A phenylalanine on a loop, beside a sheet of mostly small side chains, is the landmark of this site on a PEPxxWA-CTERM sorting domain-containing protein from Rhodocyclus. Every structure and binding effect here, however plausible, is computed rather than measured.

The target: MTHSLRKKAVGVAVMLGLAAASLAPLQASATTYDLGVNPSFADTVTYKVKGTFEDLFTFTLNPAADLAAQGVALNFTKFSNITGGTFQLFSGIPGSKQATSIGTSVSLNNIEHDYFKLSSGDYFFNVRGKVDGTGGGSYIFSLVATPVPEPGEWALLLSGLGLIGTMIRRRSRSLGA

The starting design, a 63-residue minibinder: DAREERRRVLLRNILERLKRLFDESSPEMARDYLEAARRIFAEEDAREFYEEFVAYVERRLAQ

Predicted starting complex, target first:
């Protein structure tokens, strides 16, 4: 029974148990929202208990797009409150080492932030903060993507349409005519 | 221009979520929601959204 010998593993397990319990119940933690392709989205997120949160809003841009985002914490005195709320855009997949931040964190204070000429691909917003209202806290997050032409791709498409249009213009636009 | 159109869609999106939140709350929260809307739609180009929310709240309270 050397294994169980003093397994002050009991003490270690208690410490690990407390750490696990601290992480599990206090982190009312992350919800992932899959928004699809080129989203136009808004949602309200409400937390009833105090604690930190980290919510992920995943989406795909196809084709490349401009993006606008806005978030606001609904702070109704001390009863409903989020402290230090922010959103941050990333390219890539959540949890990937290749995920790369785009721009800075933006406070959940109703400031619109624009992102221009984002290439096609996978993206996510990380919305985080601390709920410290006595009845919890809520925020609204909204984002809108609008496709934009990629320079090379649109040049090829316009060249193709230009070829067709040249057919028409050839009839009306012989030189000097 | 496209930036202004995205902004208007953003504001519409937020307005509709705020209406739904108010519907799911209680009439006693009307003052809090009106104050939140006043802050959210404070800029001149957002005034119409604020006015729409005020009218929405007033209609709901009259029911």

The binder's first helix lies across the sheet, while its second meets that phenylalanine, the target's Phe76. Mutations are always in the binder, and each mutant is made from and compared with the template, the best design so far.

What's the effect of R6K/L10I on binding? The binder's Arg6, in the first helix, forms a salt bridge with the target's Asp66 and rests on Ala68, Val144 and Thr146. A turn later, Leu10 nestles among the target's Ala68 to Gln70, Glu112 and Ser142 to Val144.

Prediction: Negative. Lys6 keeps only the target's Ala68, and Ile10 loses Ala69, Glu112 and Leu143. Lysine's shorter reach and isoleucine's branching near the backbone could each spoil the fit.

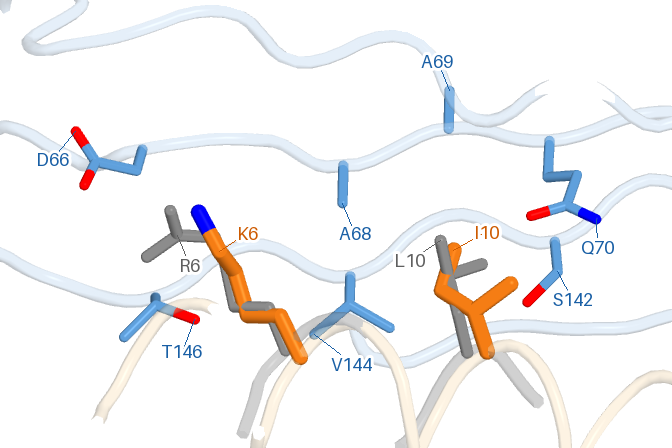
L10I and R6K near the target's Asp66, Ala68 and Val144, with old side chains gray, new ones orange and target residues blue. Dashes in these pictures mark polar contacts in a single prediction; the text follows the consensus of the predictions, so the two can differ.

Is N13Y/D32E something I'd regret ordering? Asn13, midway along the first helix, touches the target's Ala42 and hydrogen bonds to Ser142. Asp32, in the second, leans on the target's Phe76.

Prediction: No, it improves binding, and becomes the template. Tyr13 hydrogen bonds to the target's Ser40 and covers Phe41, Ala42 and Val144, while Glu32 stays on Phe76. The wider coverage is the likelier cause, though the mutations arrive together.

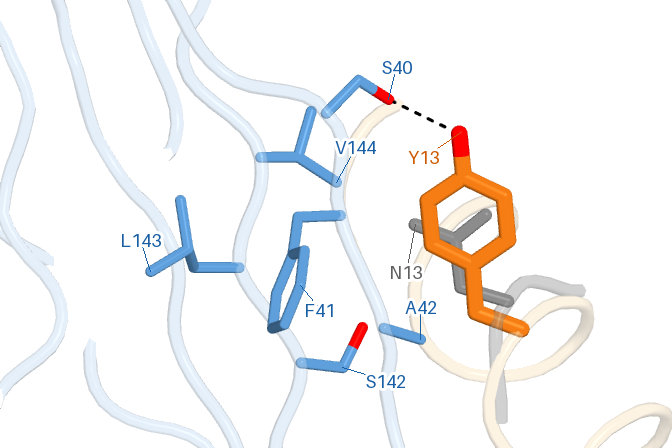
N13Y beside the target's Ser40, Phe41 and Ala42.

Does L18Y/L21I give the target a stronger partner? Both leucines, late in the first helix, touch the target's Leu74 and Ile140, and Leu21 also reaches Thr44.

Prediction: No, a far weaker one. The binder shifts, both new side chains trade the target's Ile140 for Phe76, and the bridge from Arg6 to Asp66 breaks. Both replacements are hydrophobic, so shape may be the problem.

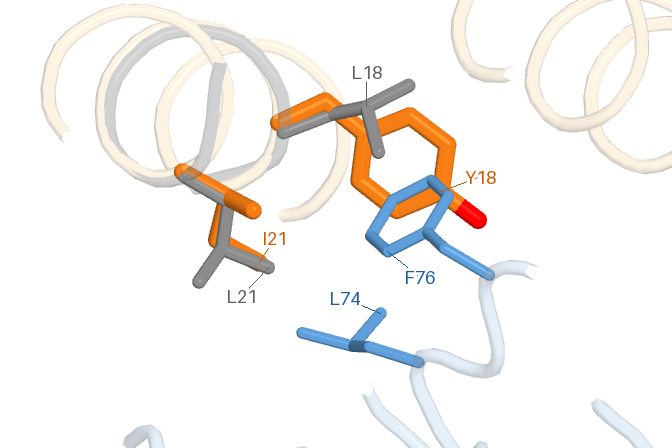
L21I and L18Y by the target's Leu74 and Phe76, with the old binder laid onto the new pose.

Where does R6Y/E32R stand relative to the template? Arg6 pairs with the target's Asp66, and Glu32 sits against its Phe76.

Prediction: Far behind, with no reliable binding pose. Tyrosine cannot form the salt bridge, a plausible cost, but the charge reversal at position 32 may contribute.

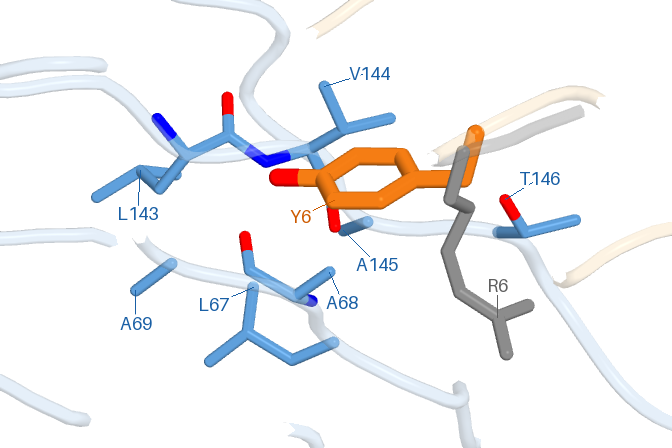
R6Y near the target's Ala68, Val144 and Thr146, laid onto the earlier pose.

What does R7E/I40T do to binding? Arg7, in the first helix, pairs with the target's Glu112. Ile40, in the second, contacts the target's Val72 and Asn110, with a backbone hydrogen bond to the latter.

Prediction: The effect is strongly negative, and no convincing complex emerges. Glu7 would probably repel the target's Glu112, and threonine offers Val72 less hydrophobic surface.

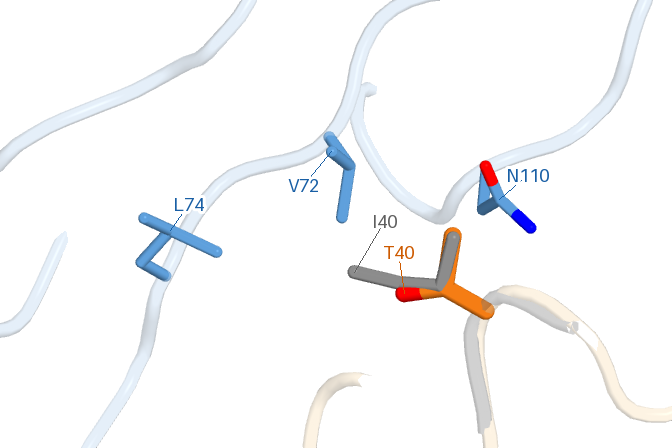
I40T near the target's Val72 and Asn110, laid onto the earlier pose.

Would I regret ordering Y13A/A36I? Tyr13 spreads over the target's Ser40 to Ala42 and Val144, while Ala36, in the second helix, touches Phe76.

Prediction: Probably; binding gets much worse. Ala13 only grazes the target's Ala42 and Ser142. Ile36 gains the target's Leu74, but the binder's Leu18 and Leu21 lose it. Both a gap at 13 and crowding at 36 seem possible.

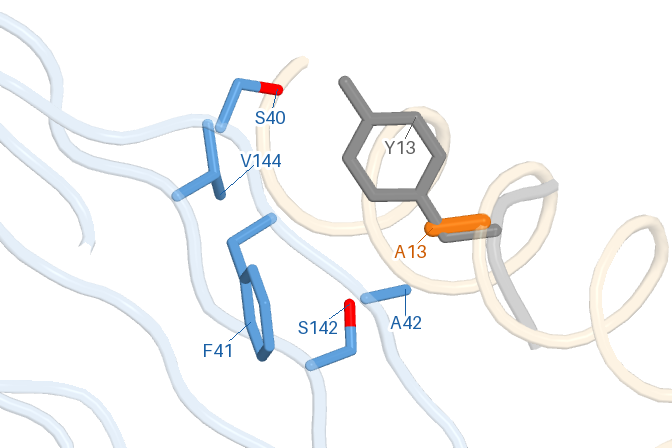
Y13A beside the target's Ser40, Phe41 and Ala42.

Could R7Q/L10F/R17Y make a stronger partner? Arg7 pairs with the target's Glu112, and Leu10 sits between its Ala68 and Leu143. Arg17, further along that helix, bridges to the target's Asp43, touches Ile140 and bonds to the backbone of Ala42.

Prediction: No, a much weaker one. The binder slides, with Gln7 bonding to the target's Gln70, Phe10 moving toward Val72 and Ile140, and Tyr17 toward Thr44 and Leu74. Arg6 loses the target's Asp66. The rings may be too bulky for the original seat.

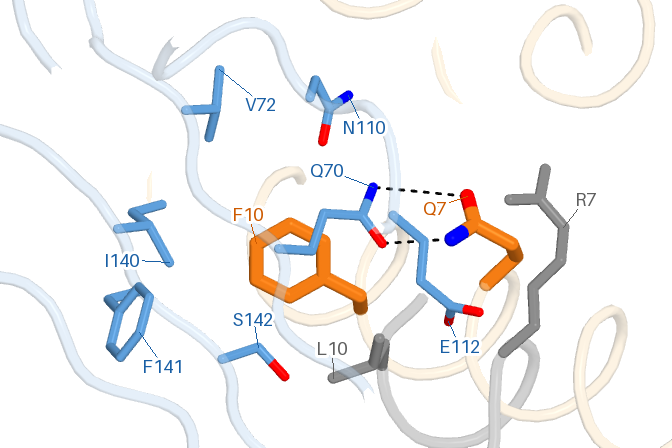
L10F and R7Q near the target's Gln70, Val72 and Glu112.

Where does R7H/R17L/L18M rank? The two arginines pair with the target's Glu112 and Asp43 respectively, and Leu18 touches its Leu74 and Ile140.

Prediction: About level with the template, which stays. His7 hydrogen bonds to the target's Glu112, Leu17 lies over Ala42 to Thr44 and Ile140, and Met18 keeps Ile140. The binder's Arg20 takes over the target's Asp43, which may make up for the lost arginine.

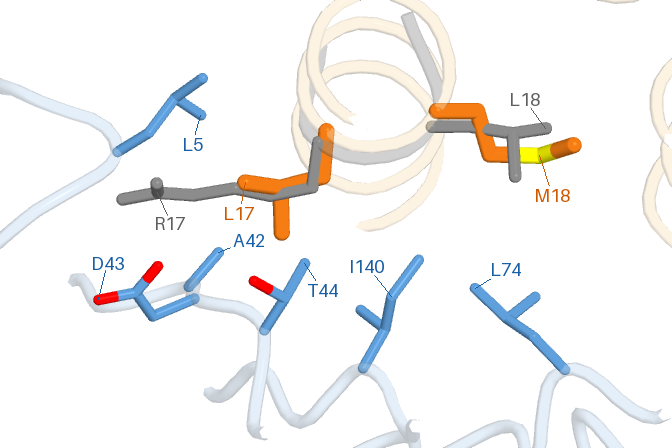
R17L and L18M near the target's Asp43, Leu74 and Ile140.

How does R6Y/R7K affect binding? These neighboring arginines hold the target's Asp66 and Glu112.

Prediction: Very negatively, leaving no trustworthy pose. Lys7 preserves the charge, and R6Y has already appeared in a mutant with the same result, so suspicion falls on position 6.

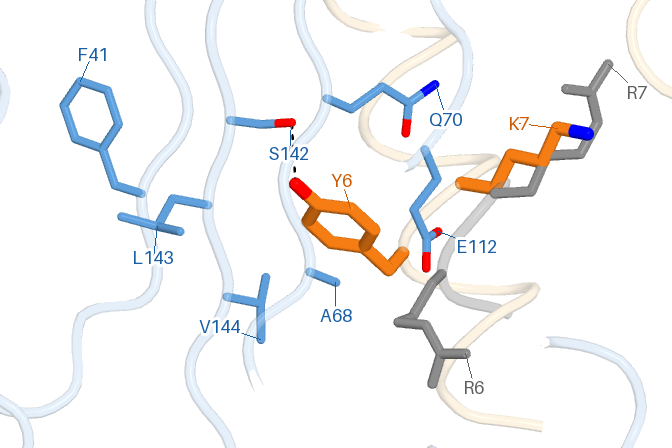
R6Y and R7K near the target's Ala68, Glu112 and Val144.

Is V9R/R17K/L21M an order I'd regret? Val9, in the first helix, touches only the target's Val144. Arg17 binds the target's Asp43 and Ala42 backbone, and Leu21 meets Thr44, Leu74 and Ile140.

Prediction: No, binding improves, and this is the new template. Arg9 keeps the target's Val144 and adds a hydrogen bond to Ser40. Met21 preserves leucine's contacts, while Lys17 merely rests on the target's Ala42 and Ile140. The new bond may help, though its share is unknown.

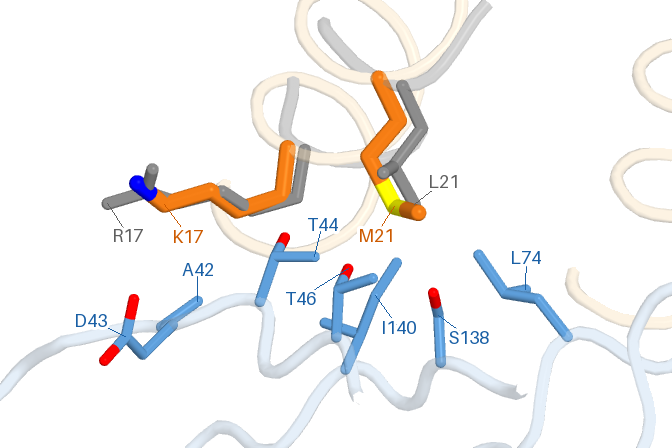
R17K and L21M near the target's Ala42, Thr44 and Ile140.

Does the target get a stronger partner in R3K/R9Y? Arg3, at the start of the first helix, pairs with the target's Asp114, and Arg9 reaches its Ser40 and Val144.

Prediction: No, a far weaker one. Lys3 bridges to the target's Glu112 as well as Asp114, but Tyr9 finds no lasting contact. The binder shifts and Arg6 leaves the target's Asp66, so an extra salt bridge apparently cannot make up for the displacement.

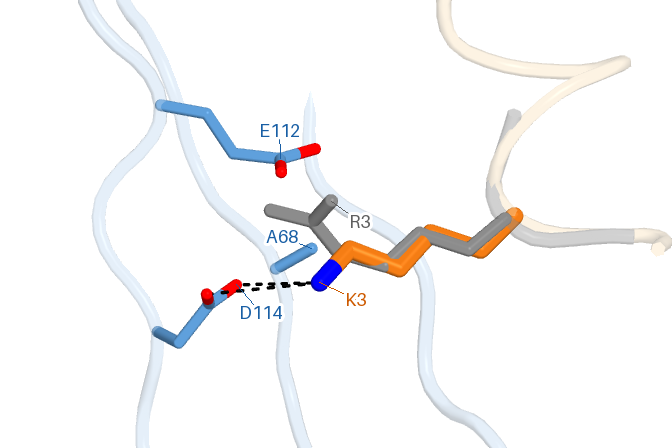
R3K by the target's Glu112 and Asp114, with the old binder laid onto the new pose.

Where does M21L/E32F/I40Y stand? Met21 touches the target's Thr44, Leu74 and Ile140, Glu32 its Phe76, and Ile40 its Val72 and Asn110.

Prediction: Far behind, without a dependable pose. Earlier templates accommodate Leu21, so the new rings on the second helix are the likelier obstacles.

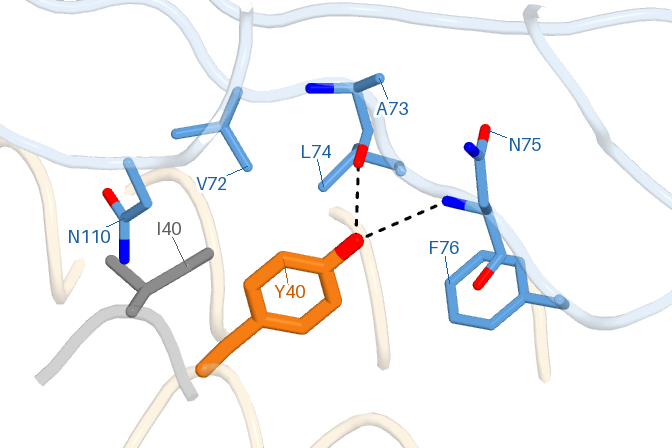
I40Y near the target's Val72, Leu74 and Asn110.

What's the effect of L10I/M21W? Leu10 fits against the target's Ala68, Ala69, Glu112 and Ser142 to Val144, and Met21 against its Thr44, Leu74 and Ile140.

Prediction: Sharply negative. The pose moves, leaving Ile10 with only the target's Gln70 and Ser142. Trp21 gains the target's Phe76 and Ser138 but loses Ile140, and Arg6 again lets go of Asp66. Branching at 10 or bulk at 21 could be unseating the helix.

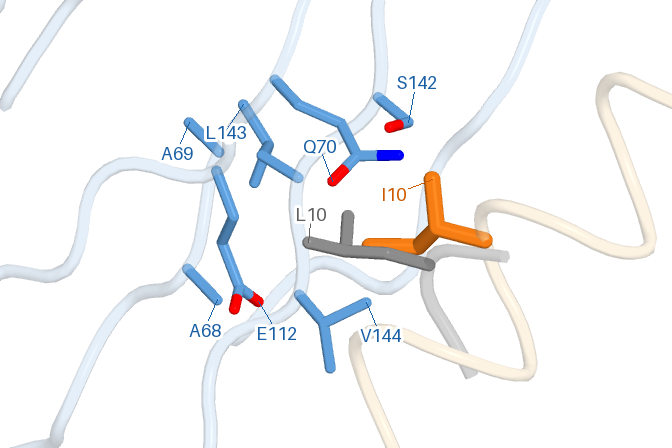
L10I among the target's Ala68, Gln70 and Ser142.

Would ordering R6M/K17W be a mistake? Arg6 bridges to the target's Asp66 and, in this template, hydrogen bonds to Thr146. Lys17 rests on the target's Ala42 and Ile140.

Prediction: Probably; binding gets far worse, and no credible pose remains. Methionine is long but cannot replace arginine's polar interactions, and tryptophan may crowd the sheet.

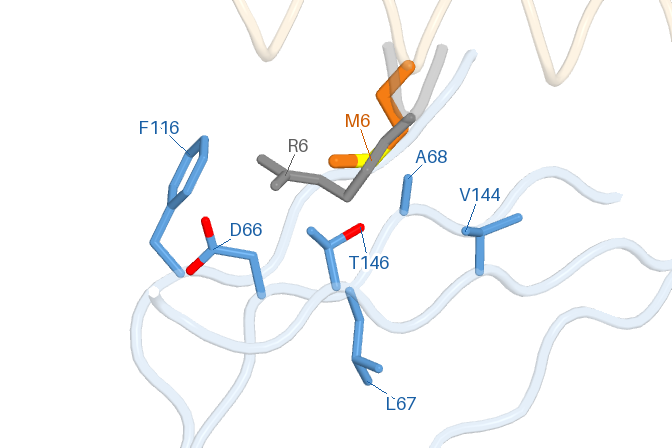
R6M near the target's Asp66, Val144 and Thr146.

Is Y13N/R31P/E43G a stronger partner? Tyr13 covers the target's Ser40 to Ala42 and Val144. The binder's Arg31, in the second helix, and Glu43, in a loop, make no consistent contact.

Prediction: No, a weaker one. Asn13 bonds to the target's Ser40 but rests only on Ala42, and Arg9 loses its own bond to Ser40. Pro31 and Gly43 stay off the target, though proline could disturb its helix.

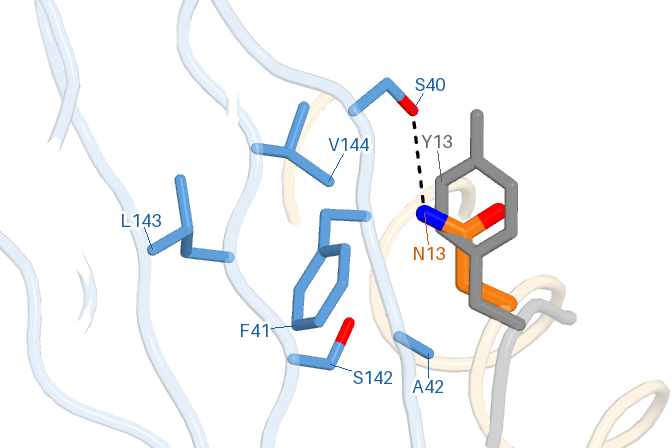
Y13N beside the target's Ser40, Phe41 and Ala42.

How does R6P/Y33L compare with the template? Arg6 holds the target's Asp66 and Thr146, while Tyr33, in the second helix, lies against Phe76.

Prediction: It falls far behind, with no clear way to dock. Proline removes the salt bridge and probably strains the first helix, and Leu33 gives up an aromatic contact.

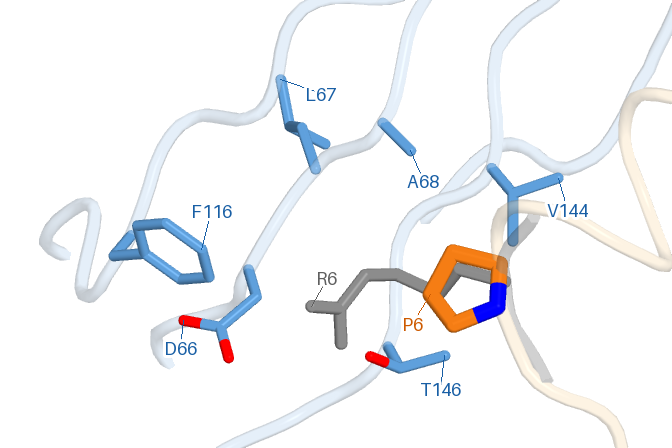
R6P near the target's Asp66 and Thr146, laid onto the earlier pose.

What does L10N/K17Q/M21K do to binding? Leu10 sits between the target's Ala68 and Leu143, Lys17 on its Ala42 and Ile140, and Met21 on Thr44, Leu74 and Ile140.

Prediction: Neutral, so the template stays. Asn10, shaped much like leucine, hydrogen bonds to the target's Glu112 and Ser142 and the backbones of Ala68 and Leu143. Gln17 bonds to the target's Thr44, while Lys21 loses Ile140 and Arg7 loses Glu112. Gains and losses may cancel.

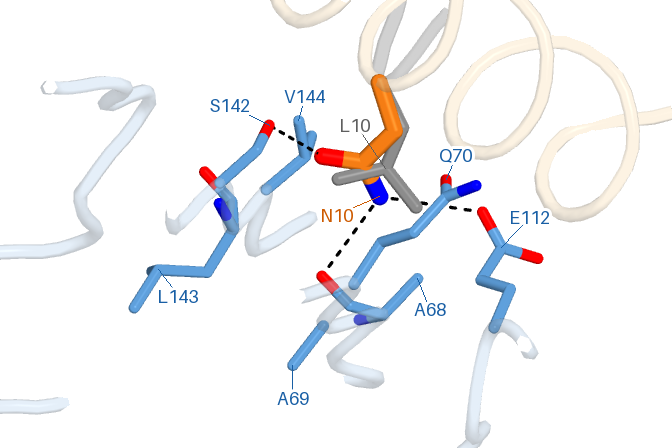
L10N among the target's Ala68, Glu112, Ser142 and Leu143.

Would I regret ordering Y13Q/K17Q? Tyr13 bonds to the target's Ser40 and covers Phe41, Ala42 and Val144. Lys17 touches the target's Ala42 and Ile140.

Prediction: No, it improves binding, and becomes the template. Gln13 hydrogen bonds to the target's Ser40 and Ser142 and the backbones of Phe41 and Leu143. Gln17 bonds to Thr44 and the backbones of Ala42 and Thr44, and the binder's Arg20 pairs with Asp43. Glutamine's reach, with an amide that both donates and accepts, seems well matched to these strands.

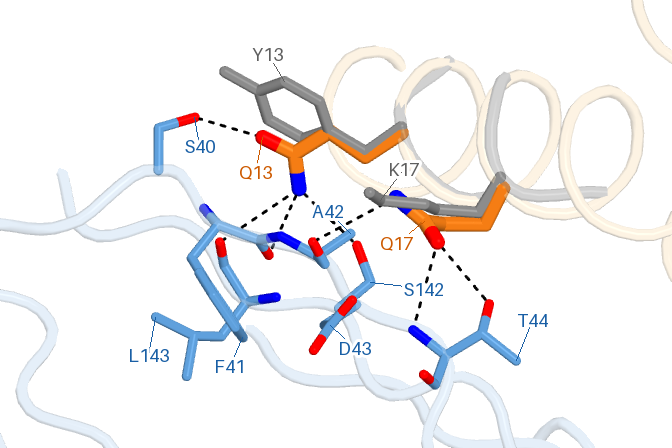
Y13Q and K17Q along the target's Ser40 to Thr44, Ser142 and Leu143.

That mutant is the best overall. It carries V9R/N13Q/R17Q/L21M/D32E relative to the start, and is predicted to bind far better, with a confidently modelled interface.

The final design: DAREERRRRLLRQILEQLKRMFDESSPEMAREYLEAARRIFAEEDAREFYEEFVAYVERRLAQ

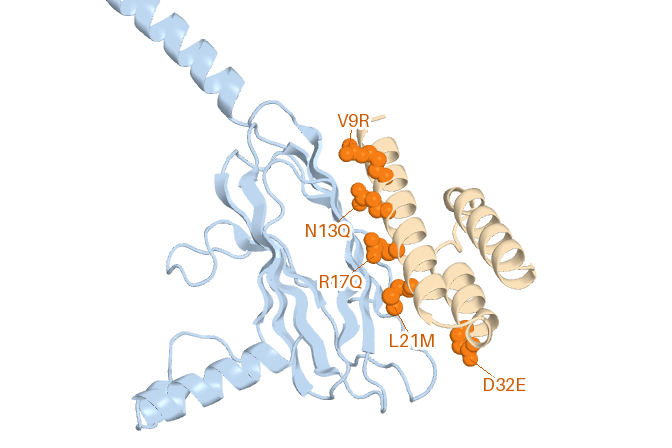
The final complex, with the target pale blue, the binder pale orange and side chains that differ from the start as orange spheres.

So what does this target want? The predictions favor a helix that meets its acidic patch with arginines, above all Arg6 against the target's Asp66, supported by Arg3 and Arg7 against Asp114 and Glu112. Every mutant replacing Arg6 fares worse, though each carries another mutation, and every shifted pose loses that bridge.

Along the sheet, they favor leucine at binder position 10, with asparagine a possible substitute, and side chains long enough to hydrogen bond to the strands: arginine at 9 and glutamine at 13 and 17. Beyond these, leucine at 18 and methionine at 21 suit the target's Leu74. The binder's Met29, Glu32, Tyr33 and Ala36 gather around the target's Phe76, and Ile40 covers its Val72.

The predictions discourage isoleucine at binder position 10, short side chains at 13, an acid at 7, and aromatic rings at 6, 9, 10, 17, 18, 21, 32 or 40. Since the mutations come in groups, treat each of these as a lead to test on its own.